Mutating a minibinder against a bacterial universal stress protein

Target sequence: MAKKILVPTDGSERAEIAADFAIDLAKQLGASLQFVSVVDDYSPAFAYDLESGISVDINEIVEKRDRYVRESVDRLLEKAKAAGVPTEGKVVEGNAWEEILAEAKRSGADQIIMGSHGRRALAAAVLGNVTFNVIHHSKIPVTVIPIHD

Starting binder sequence: SVEFVFEDNDEPQEFSGTLPENRIEVRAVRDPDGIIRLFINGREFIIVLRPDRSFPLPPVKLPNDGLVILSVSMSADGVLRIR

Computed backbone of the complex, before any changes:
């Protein structure tokens, strides 16, 4: 009955452009959106400067990335809200394309709209590992927005 | 509507046409792995379809600033339909 569009995002400009396409569609259809961002499940590990033996606190780097991702989702939620589109957002840990497909199933999404992650859009689109696997494993329609220029 | 009939083979196939009601130009290219690159007035979408399902694309802006939502479907016989 109600339509739902799953929109994966990694916080990149490409992902935000794809989200704009999804917001526009949802607005016209009266559909809802589900944003999902997946972060790797890193064990904290010290990176060592082998010459000095000084450890680097990798947790700070991971926290900064995770904050960036959460802020990106929040920006998209605000944009969708301003457009009058019912929207939820979720950040999950795990393998990116597996968690994207699991979220599509859990949320009952009717389609996925996502951006390409590759720089090339010439003769053969380089889709990136996540996009490639979503395309080849999805049980629902997928629209990829290639980003040019 | 525009219909393109893709043969069931591994060769690349390309078709083009125009939606008569609003003069939207449509071009579709099927890659050997079954991925469809769809161009609507030159704007590229890469789509993956489930047979006998239709779904909407993001809106297409017309020269008069109007918006059109096109639906895409693929039949089990390999007929891609855009309307």
């Amino acid at each position: 009955m109600a339509k739902k569009i799953l929109v994966p995002t990694d916080g990149s400009e490409r992902a935000e452009i794809a989200a704009d396409f999804a917001i526009d569609l949802a607005k016209q259809l009266g559909a809802s959106l589900q944003f999902v961002s997946v972060v790797d499940d890193y064990s904290p590990a010290f990176a060592y400067d082998l010459e000095s033996g000084i450890s680097v606190d990798i947790n700070e780097i991971v926290e900064k990335r995770d904050r960036y991702v959460r802020e990106s989702v929040d920006r998209l939620l605000e944009k969708a809200k301003a457009a009058g589109v019912p929207t939820e957002g979720k950040v999950v840990e795990g393998n990116a394309w597996e968690e994207i497909l699991a979220e599509a199933k859990r949320s009952g999404a009717d389609q996925i709209i996502m951006g390409s992650h590759g720089r090339r859009a010439l003769a053969a689109a380089v889709l990136g590992n996540v996009t490639f696997n979503v395309i080849h494993h999805s049980k629902i329609p997928v629209t990829v927005i290639p980003i040019h220029d | 509507s525009v219909e393109f009939v893709f043969e069931d083979n591994d060769e690349p196939q390309e078709f083009s046409g125009t939606l008569p009601e609003n003069r939207i130009e449509v071009r579709a290219v099927r890659d050997p792995d079954g991925i469809i690159r769809l161009f609507i007035n030159g704007r590229e979408f890469i789509i993956v379809l489930r047979p006998d399902r239709s779904f909407p694309l993001p809106p297409v802006k017309l020269p008069n600033d109007g918006l059109v939502i096109l639906s895409v479907s693929m039949s089990a016989d390999g007929v891609l339909r855009i309307r």

All structures and binding outcomes here are computed from predicted complexes, and none is measured.

Step 1. Our model suggests that P56K severely hinders recognition of the target. Pro56, in strand 6 of the binder, rests against the target's helical residues Leu25 and Leu29. With lysine there, the model cannot place the binder reliably. A compact, nonpolar ring probably suits these leucines better than a long chain ending in a charge. The starting design remains the template, the sequence on which the next mutation is made.

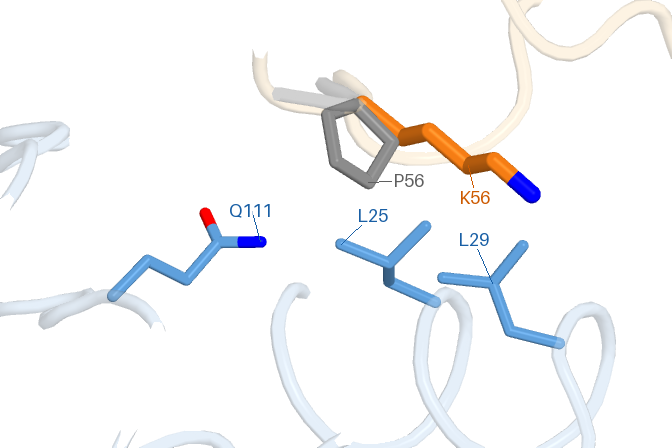
P56K overlaid on the template's pose near target Leu25, Leu29 and Gln111, with the old side chain in gray, the new one in orange and target residues in blue. Dashes in these pictures mark polar contacts in a single prediction; the text goes by what most predictions agree on, which may be fewer bonds.

Step 2. By the model's reckoning, the L67S variant is a stronger binder than the template. Leu67, in binder strand 8, only grazes the target's Gln28, whereas Ser67 hydrogen-bonds to it. Elsewhere, the backbone of binder Pro56 gains a hydrogen bond to target Gln111, and binder Pro59 comes to rest against Gln28. A small hydroxyl side chain seems a better partner for the glutamine amide, and may let its neighbors settle closer. L67S joins the template.

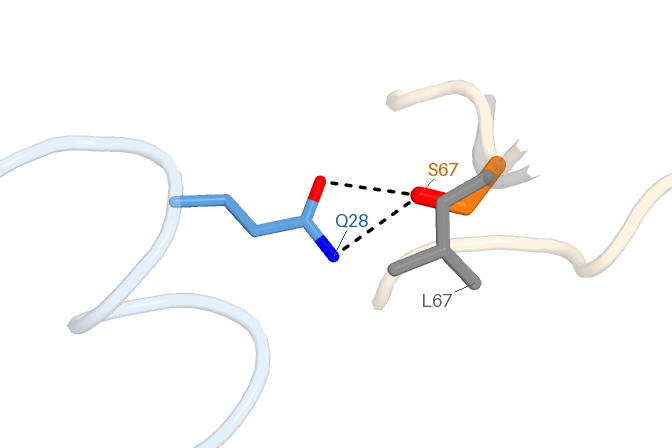
L67S beside the target's Gln28.

Step 3. Once L57I is in the sequence, predicted affinity is about the same. Leu57 lies in a binder loop and makes only glancing contact with target Leu25 and Thr143, as does isoleucine. The two isomers share size and hydrophobicity, so the position of the branch appears to matter little here. The template keeps Leu57.

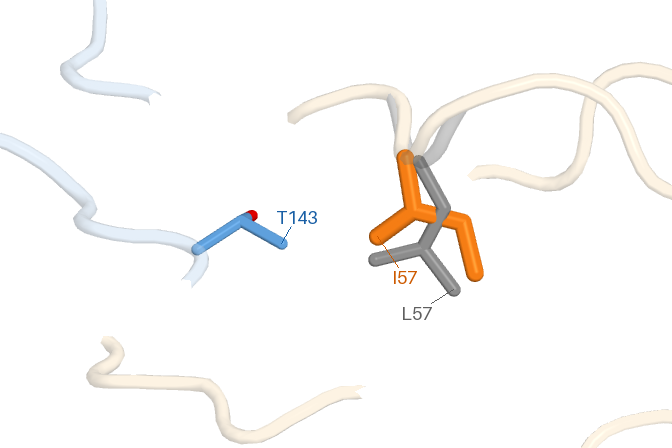
L57I near the target's Thr143.

Step 4. Note re R43E: leaves predicted affinity for the target essentially as is. Arg43, in binder strand 5, leans on the ring of target Phe21, and Glu43 does likewise. Since reversing the charge has so little effect, the contact probably depends on the hydrocarbon stem that both side chains share. The mutation is not carried forward.

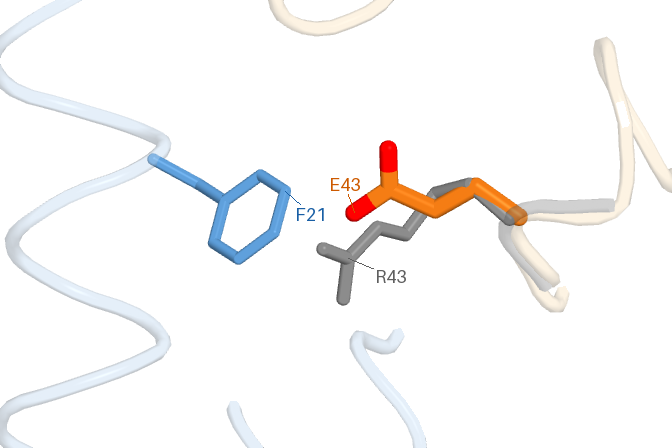
R43E next to the target's Phe21.

Step 5. Modelled binding to the target after I69M: sharply reduced, tentatively. Ile69, in binder strand 8, sits against Leu25, Gln28 and Leu29 on the target's helix. The methionine variant yields no dependable docked structure, so its contacts cannot be read. Both residues are hydrophobic, which suggests that shape matters: the stiff, β-branched isoleucine may fit the site and support its strand in a way that flexible methionine does not. Ile69 stays.

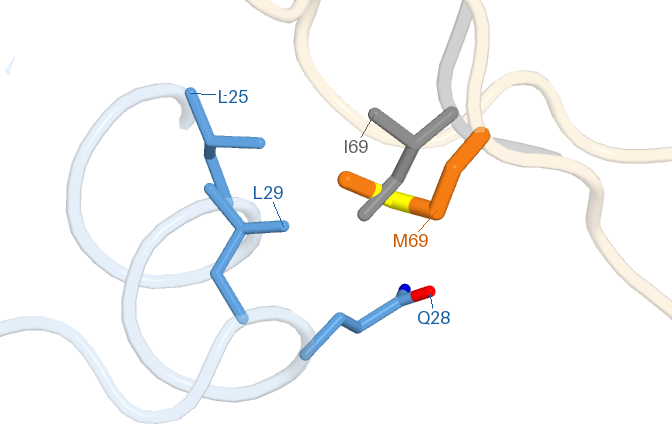
I69M superimposed on the template's pose, with target Leu25, Gln28 and Leu29.

Step 6. Our model suggests that P56K + P59K greatly hinders recognition of the target. In the template, Pro56 covers target Leu25 and Leu29 and bonds to Gln111 through its backbone, while Pro59, in the following loop, lies against target Asp24, Leu25 and Gln28. The double mutant has no trustworthy placement. P56K alone has the same effect in step 1, so this says little about Lys59, except that the nearby acidic Asp24 brings no rescue. Both prolines are retained.

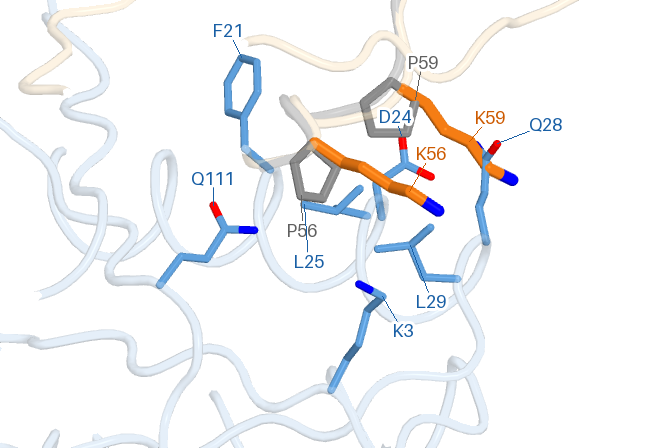
P56K + P59K laid over the template's pose, with target residues including Asp24, Leu25, Gln28, Leu29 and Gln111.

Step 7. By the model's reckoning, the E44W + F45P variant is a weaker binder than the template. Both positions are in binder strand 5, which pairs with a target strand. Glu44 contacts target Pro146 and hydrogen-bonds to His148; Trp44 keeps Pro146 and reaches Phe21 but gives up that bond. Phe45 nestles among target Phe21, Thr143 and Ile145, whereas Pro45 meets only Pro146. The backbone hydrogen bond from binder Val48 to target Val142 also disappears, as do the contacts of binder Arg43 with Phe21 and Ile46 with Pro146. New contacts, including those of binder Asp33 and Ile35 with target His136, evidently do not compensate. Proline lacks a backbone NH and may distort the strand, but the two mutations cannot be judged separately. Neither is kept.

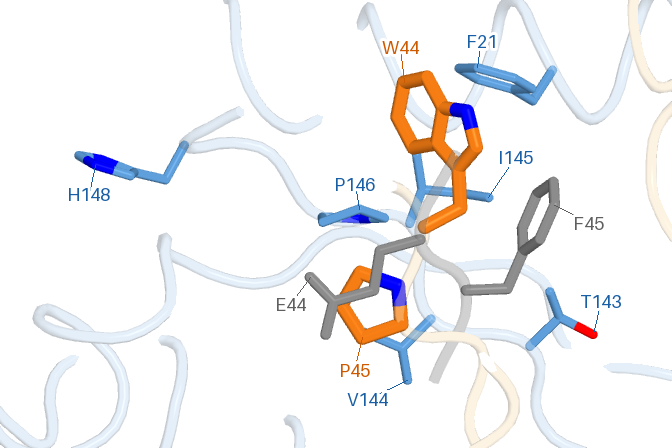
E44W + F45P among the target's Phe21, Thr143, Val144, Ile145, Pro146 and His148.

Step 8. Once R43Q + V48A is in the sequence, affinity is predicted to be higher. In binder strand 5, Gln43 touches target Phe21 just as arginine does. Ala48 preserves valine's contacts with target Ile135 and Val142, including the backbone hydrogen bond to Val142. The only addition is binder Ile35 meeting target His136, so the contacts hardly explain the gain. A smaller residue at 48 might let the paired strands sit more comfortably, but neither mutation is tested alone. Both enter the template.

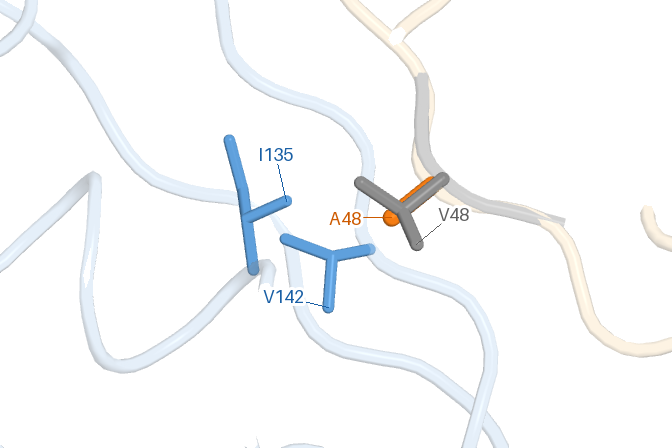
V48A against the target's Ile135 and Val142.

Step 9. Note re I35V: leaves computed affinity for the target roughly as is. Ile35, in binder strand 4, touches Ile135 and His136 on a target helix. Valine, shorter by one carbon, merely brushes His136. Losing this packing at no clear cost suggests that it contributes little. The template retains Ile35.

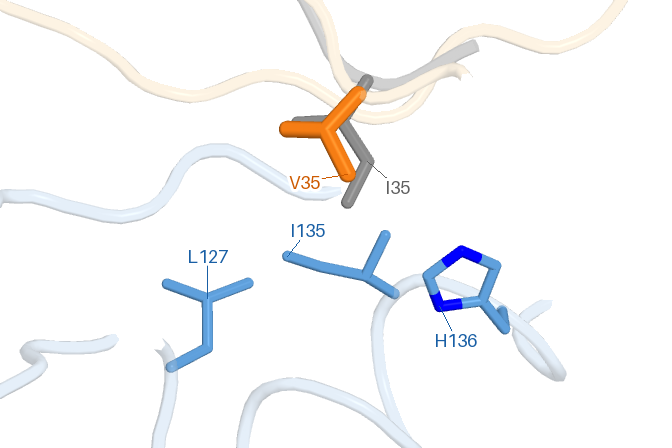
I35V near the target's Leu127, Ile135 and His136.

Step 10. Predicted binding to the target after F55M: improved, tentatively. Phe55, in binder strand 6, contacts only Pro141 of the target, while Met55 extends along Pro141, Val142 and Thr143. Binder Leu49 also gains contact with Pro141, and Pro56 now presses against target Gln111, although binder Ile47 loses Thr143. A flexible thioether chain can plausibly follow the target strand more closely than a rigid ring can. F55M is added to the template.

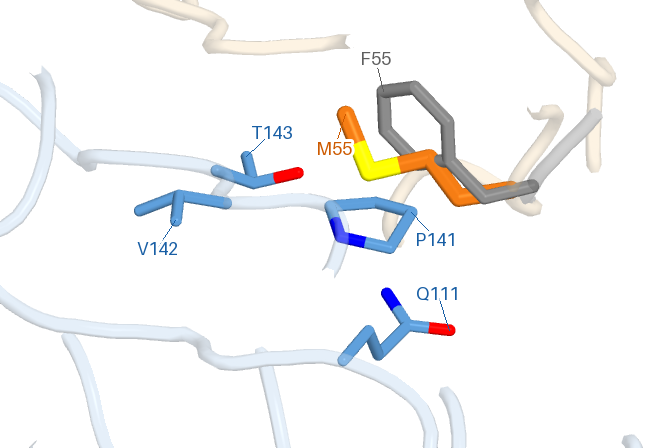
F55M with the target's Gln111, Pro141, Val142 and Thr143.

Step 11. Our model suggests that P59H hinders recognition of the target. The binder's loop residue Pro59 fits against target Asp24, Leu25 and Gln28, but histidine keeps only Gln28. Binder Phe45 also loses its contact with target Phe21. Proline probably both supplies a nonpolar surface for Leu25 and holds the loop in shape, and a larger, polar imidazole seems to do these jobs less well. Pro59 stays.

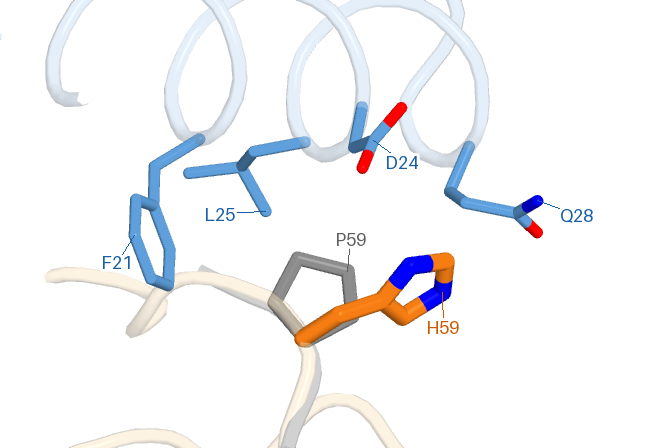
P59H alongside the target's Phe21, Asp24, Leu25 and Gln28.

Step 12. By the model's reckoning, the R50K variant is about as good a binder as the template. Arg50, in the binder loop after strand 5, hydrogen-bonds to the backbone of target Ser138 and lies along Lys139. Lys50 keeps the positive charge but touches both only lightly. The hydrogen bond thus looks dispensable, perhaps because water can replace it at this loop. The template is unchanged.

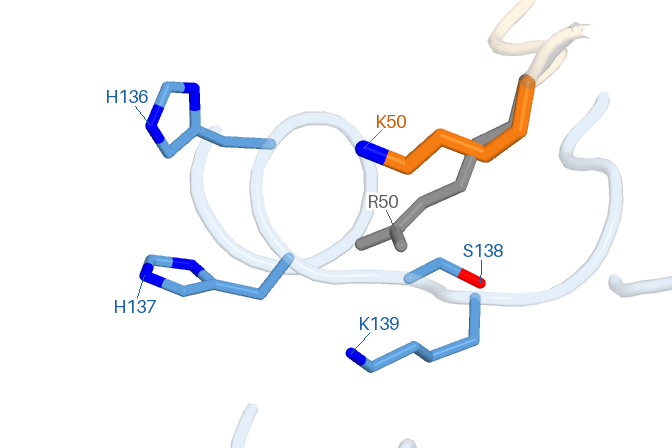
R50K by the target's His136, His137, Ser138 and Lys139.

Step 13. Once L57R is in the sequence, affinity is expected to be far lower. Binder Leu57 has only marginal contact with target Leu25 and Thr143, yet the arginine variant cannot be docked with any certainty. Those contacts alone do not account for so large a loss. Given that isoleucine is tolerated in step 3, the loop may need a hydrophobic residue here to keep its shape, or a charge may be hard to accommodate so near the interface. Leu57 is retained.

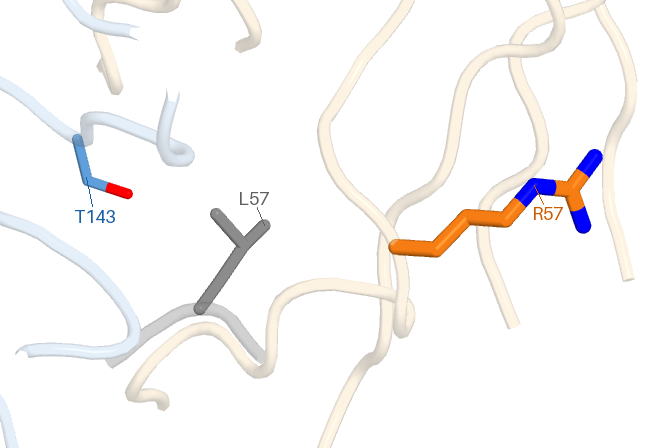
L57R placed on the template's pose near the target's Thr143.

Step 14. Note re A48I + P58L: greatly weakens predicted affinity for the target. Binder Ala48 touches target Ile135 and Val142 and pairs with the Val142 backbone, while the binder's loop residue Pro58 rests on target Phe21. With both replaced, the model finds no convincing binding arrangement. Isoleucine may crowd a site that accepts alanine and valine, or leucine may loosen a loop that proline holds rigid. The result does not distinguish these possibilities, and both mutations are dropped.

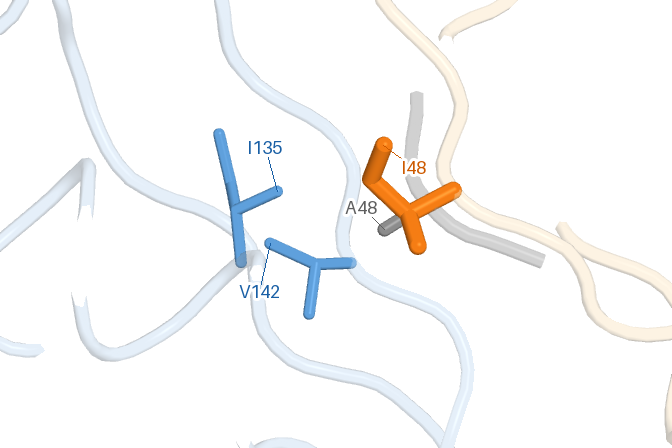
A48I beside the target's Ile135 and Val142.

Step 15. Modelled binding to the target after D33E + R50K: unchanged, tentatively. Asp33, in a binder loop, skims target Phe132 and His136, and the longer Glu33 gets no better hold. Lys50 again gives up arginine's hydrogen bond to the backbone of target Ser138 and only grazes Ser138 and Lys139. As R50K alone is neutral in step 12, D33E probably has little effect either. Neither is adopted.

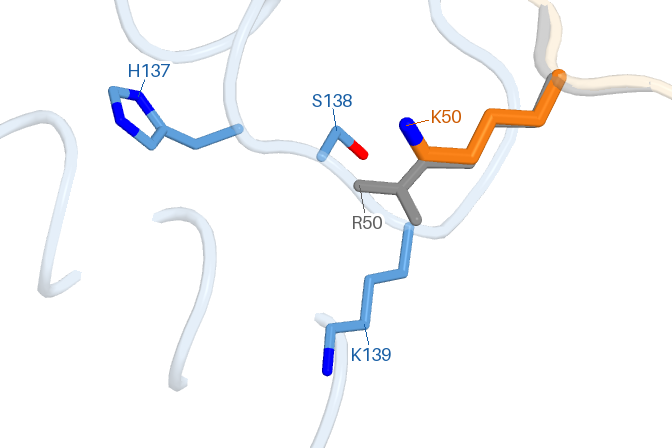
R50K near the target's His137, Ser138 and Lys139.

Step 16. Our model suggests that R37H + L57K badly hinders recognition of the target. Arg37, in binder strand 4, has no consistent contact with the target, and Leu57 just reaches target Leu25 and Thr143. The variant's position on the target is left unresolved. The resemblance to L57R makes a positive charge at 57 the likelier cause, although an effect of His37 cannot be excluded. The template stays as it is.

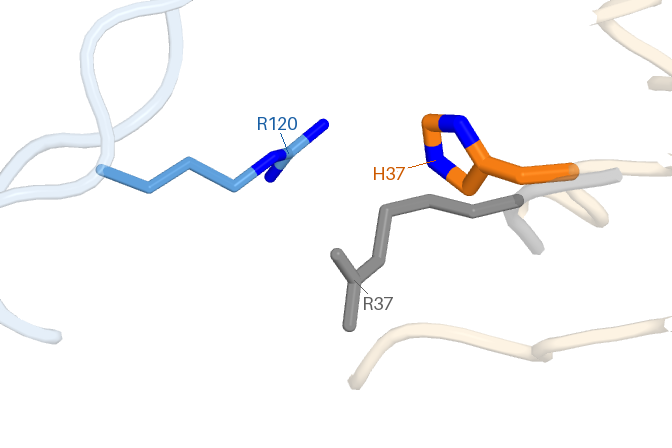
R37H overlaid on the template's pose near the target's Arg120.

Step 17. By the model's reckoning, the I35V + I46V variant binds about as well as the template. Binder Ile35, which in this template touches target Phe132, reaches Leu127 instead when shortened to valine. In binder strand 5, Ile46 lies against target Val144 and Pro146. Val46 trades those side-chain contacts for Leu127 but keeps the backbone hydrogen bond to Val144. Preserved strand pairing and substitute hydrophobic contacts may explain the even result. These mutations are not carried forward.

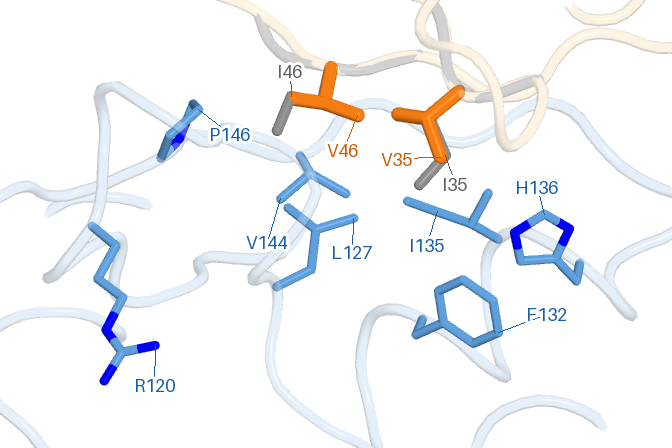
I35V + I46V among target residues including Leu127, Phe132, Val144 and Pro146.

The best design is the template from step 10, carrying R43Q + V48A + F55M + L67S. It is predicted to bind far better than the starting design, and its interface is modelled with confidence.

Final binder sequence: SVEFVFEDNDEPQEFSGTLPENRIEVRAVRDPDGIIRLFINGQEFIIALRPDRSMPLPPVKLPNDGSVILSVSMSADGVLRIR

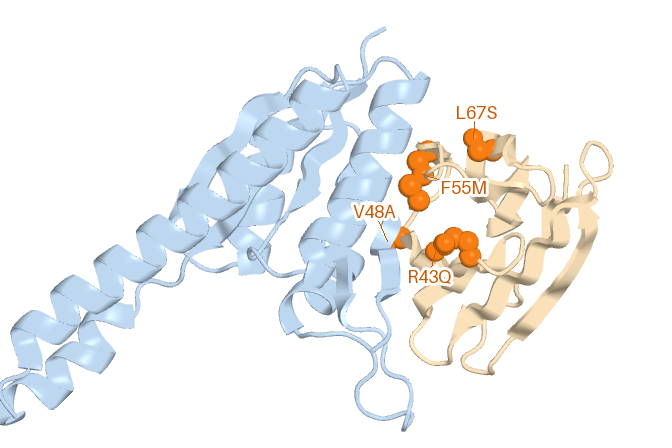
The whole final complex, with the target in pale blue, the binder in pale orange and the side chains that differ from the start as orange spheres.

For this target, the predictions favor a binder that pairs a strand with the target's Val142 to Val144 and covers the neighboring helix from Phe21 to Leu29. Along the binder strand, positions 46 and 48 supply the backbone hydrogen bonds. The favored side chains are isoleucine or valine at 46, a small residue such as alanine at 48, an aromatic Phe45 against target Phe21 and Ile145, and Glu44 toward target His148. The evidence for these comes from paired mutations, as does that for Gln43. Next to the strand, a flexible Met55 is preferred over phenylalanine.

Over the helix, the predictions favor compact nonpolar residues: Pro56, Pro59 and a branched Ile69 around target Leu25, with leucine or isoleucine at 57 and a small polar Ser67 for target Gln28. Pro58 covers target Phe21, though it is never changed alone. Binder positions 33, 35 and 50 accept conservative changes, and 43 even tolerates a charge reversal.

The changes to avoid, according to the model, are a positive charge at 56 or 57, histidine at 59 and methionine at 69. Proline within the pairing strand and extra bulk at 48 or 58 are also suspect, with less certainty because each is tested only alongside another mutation.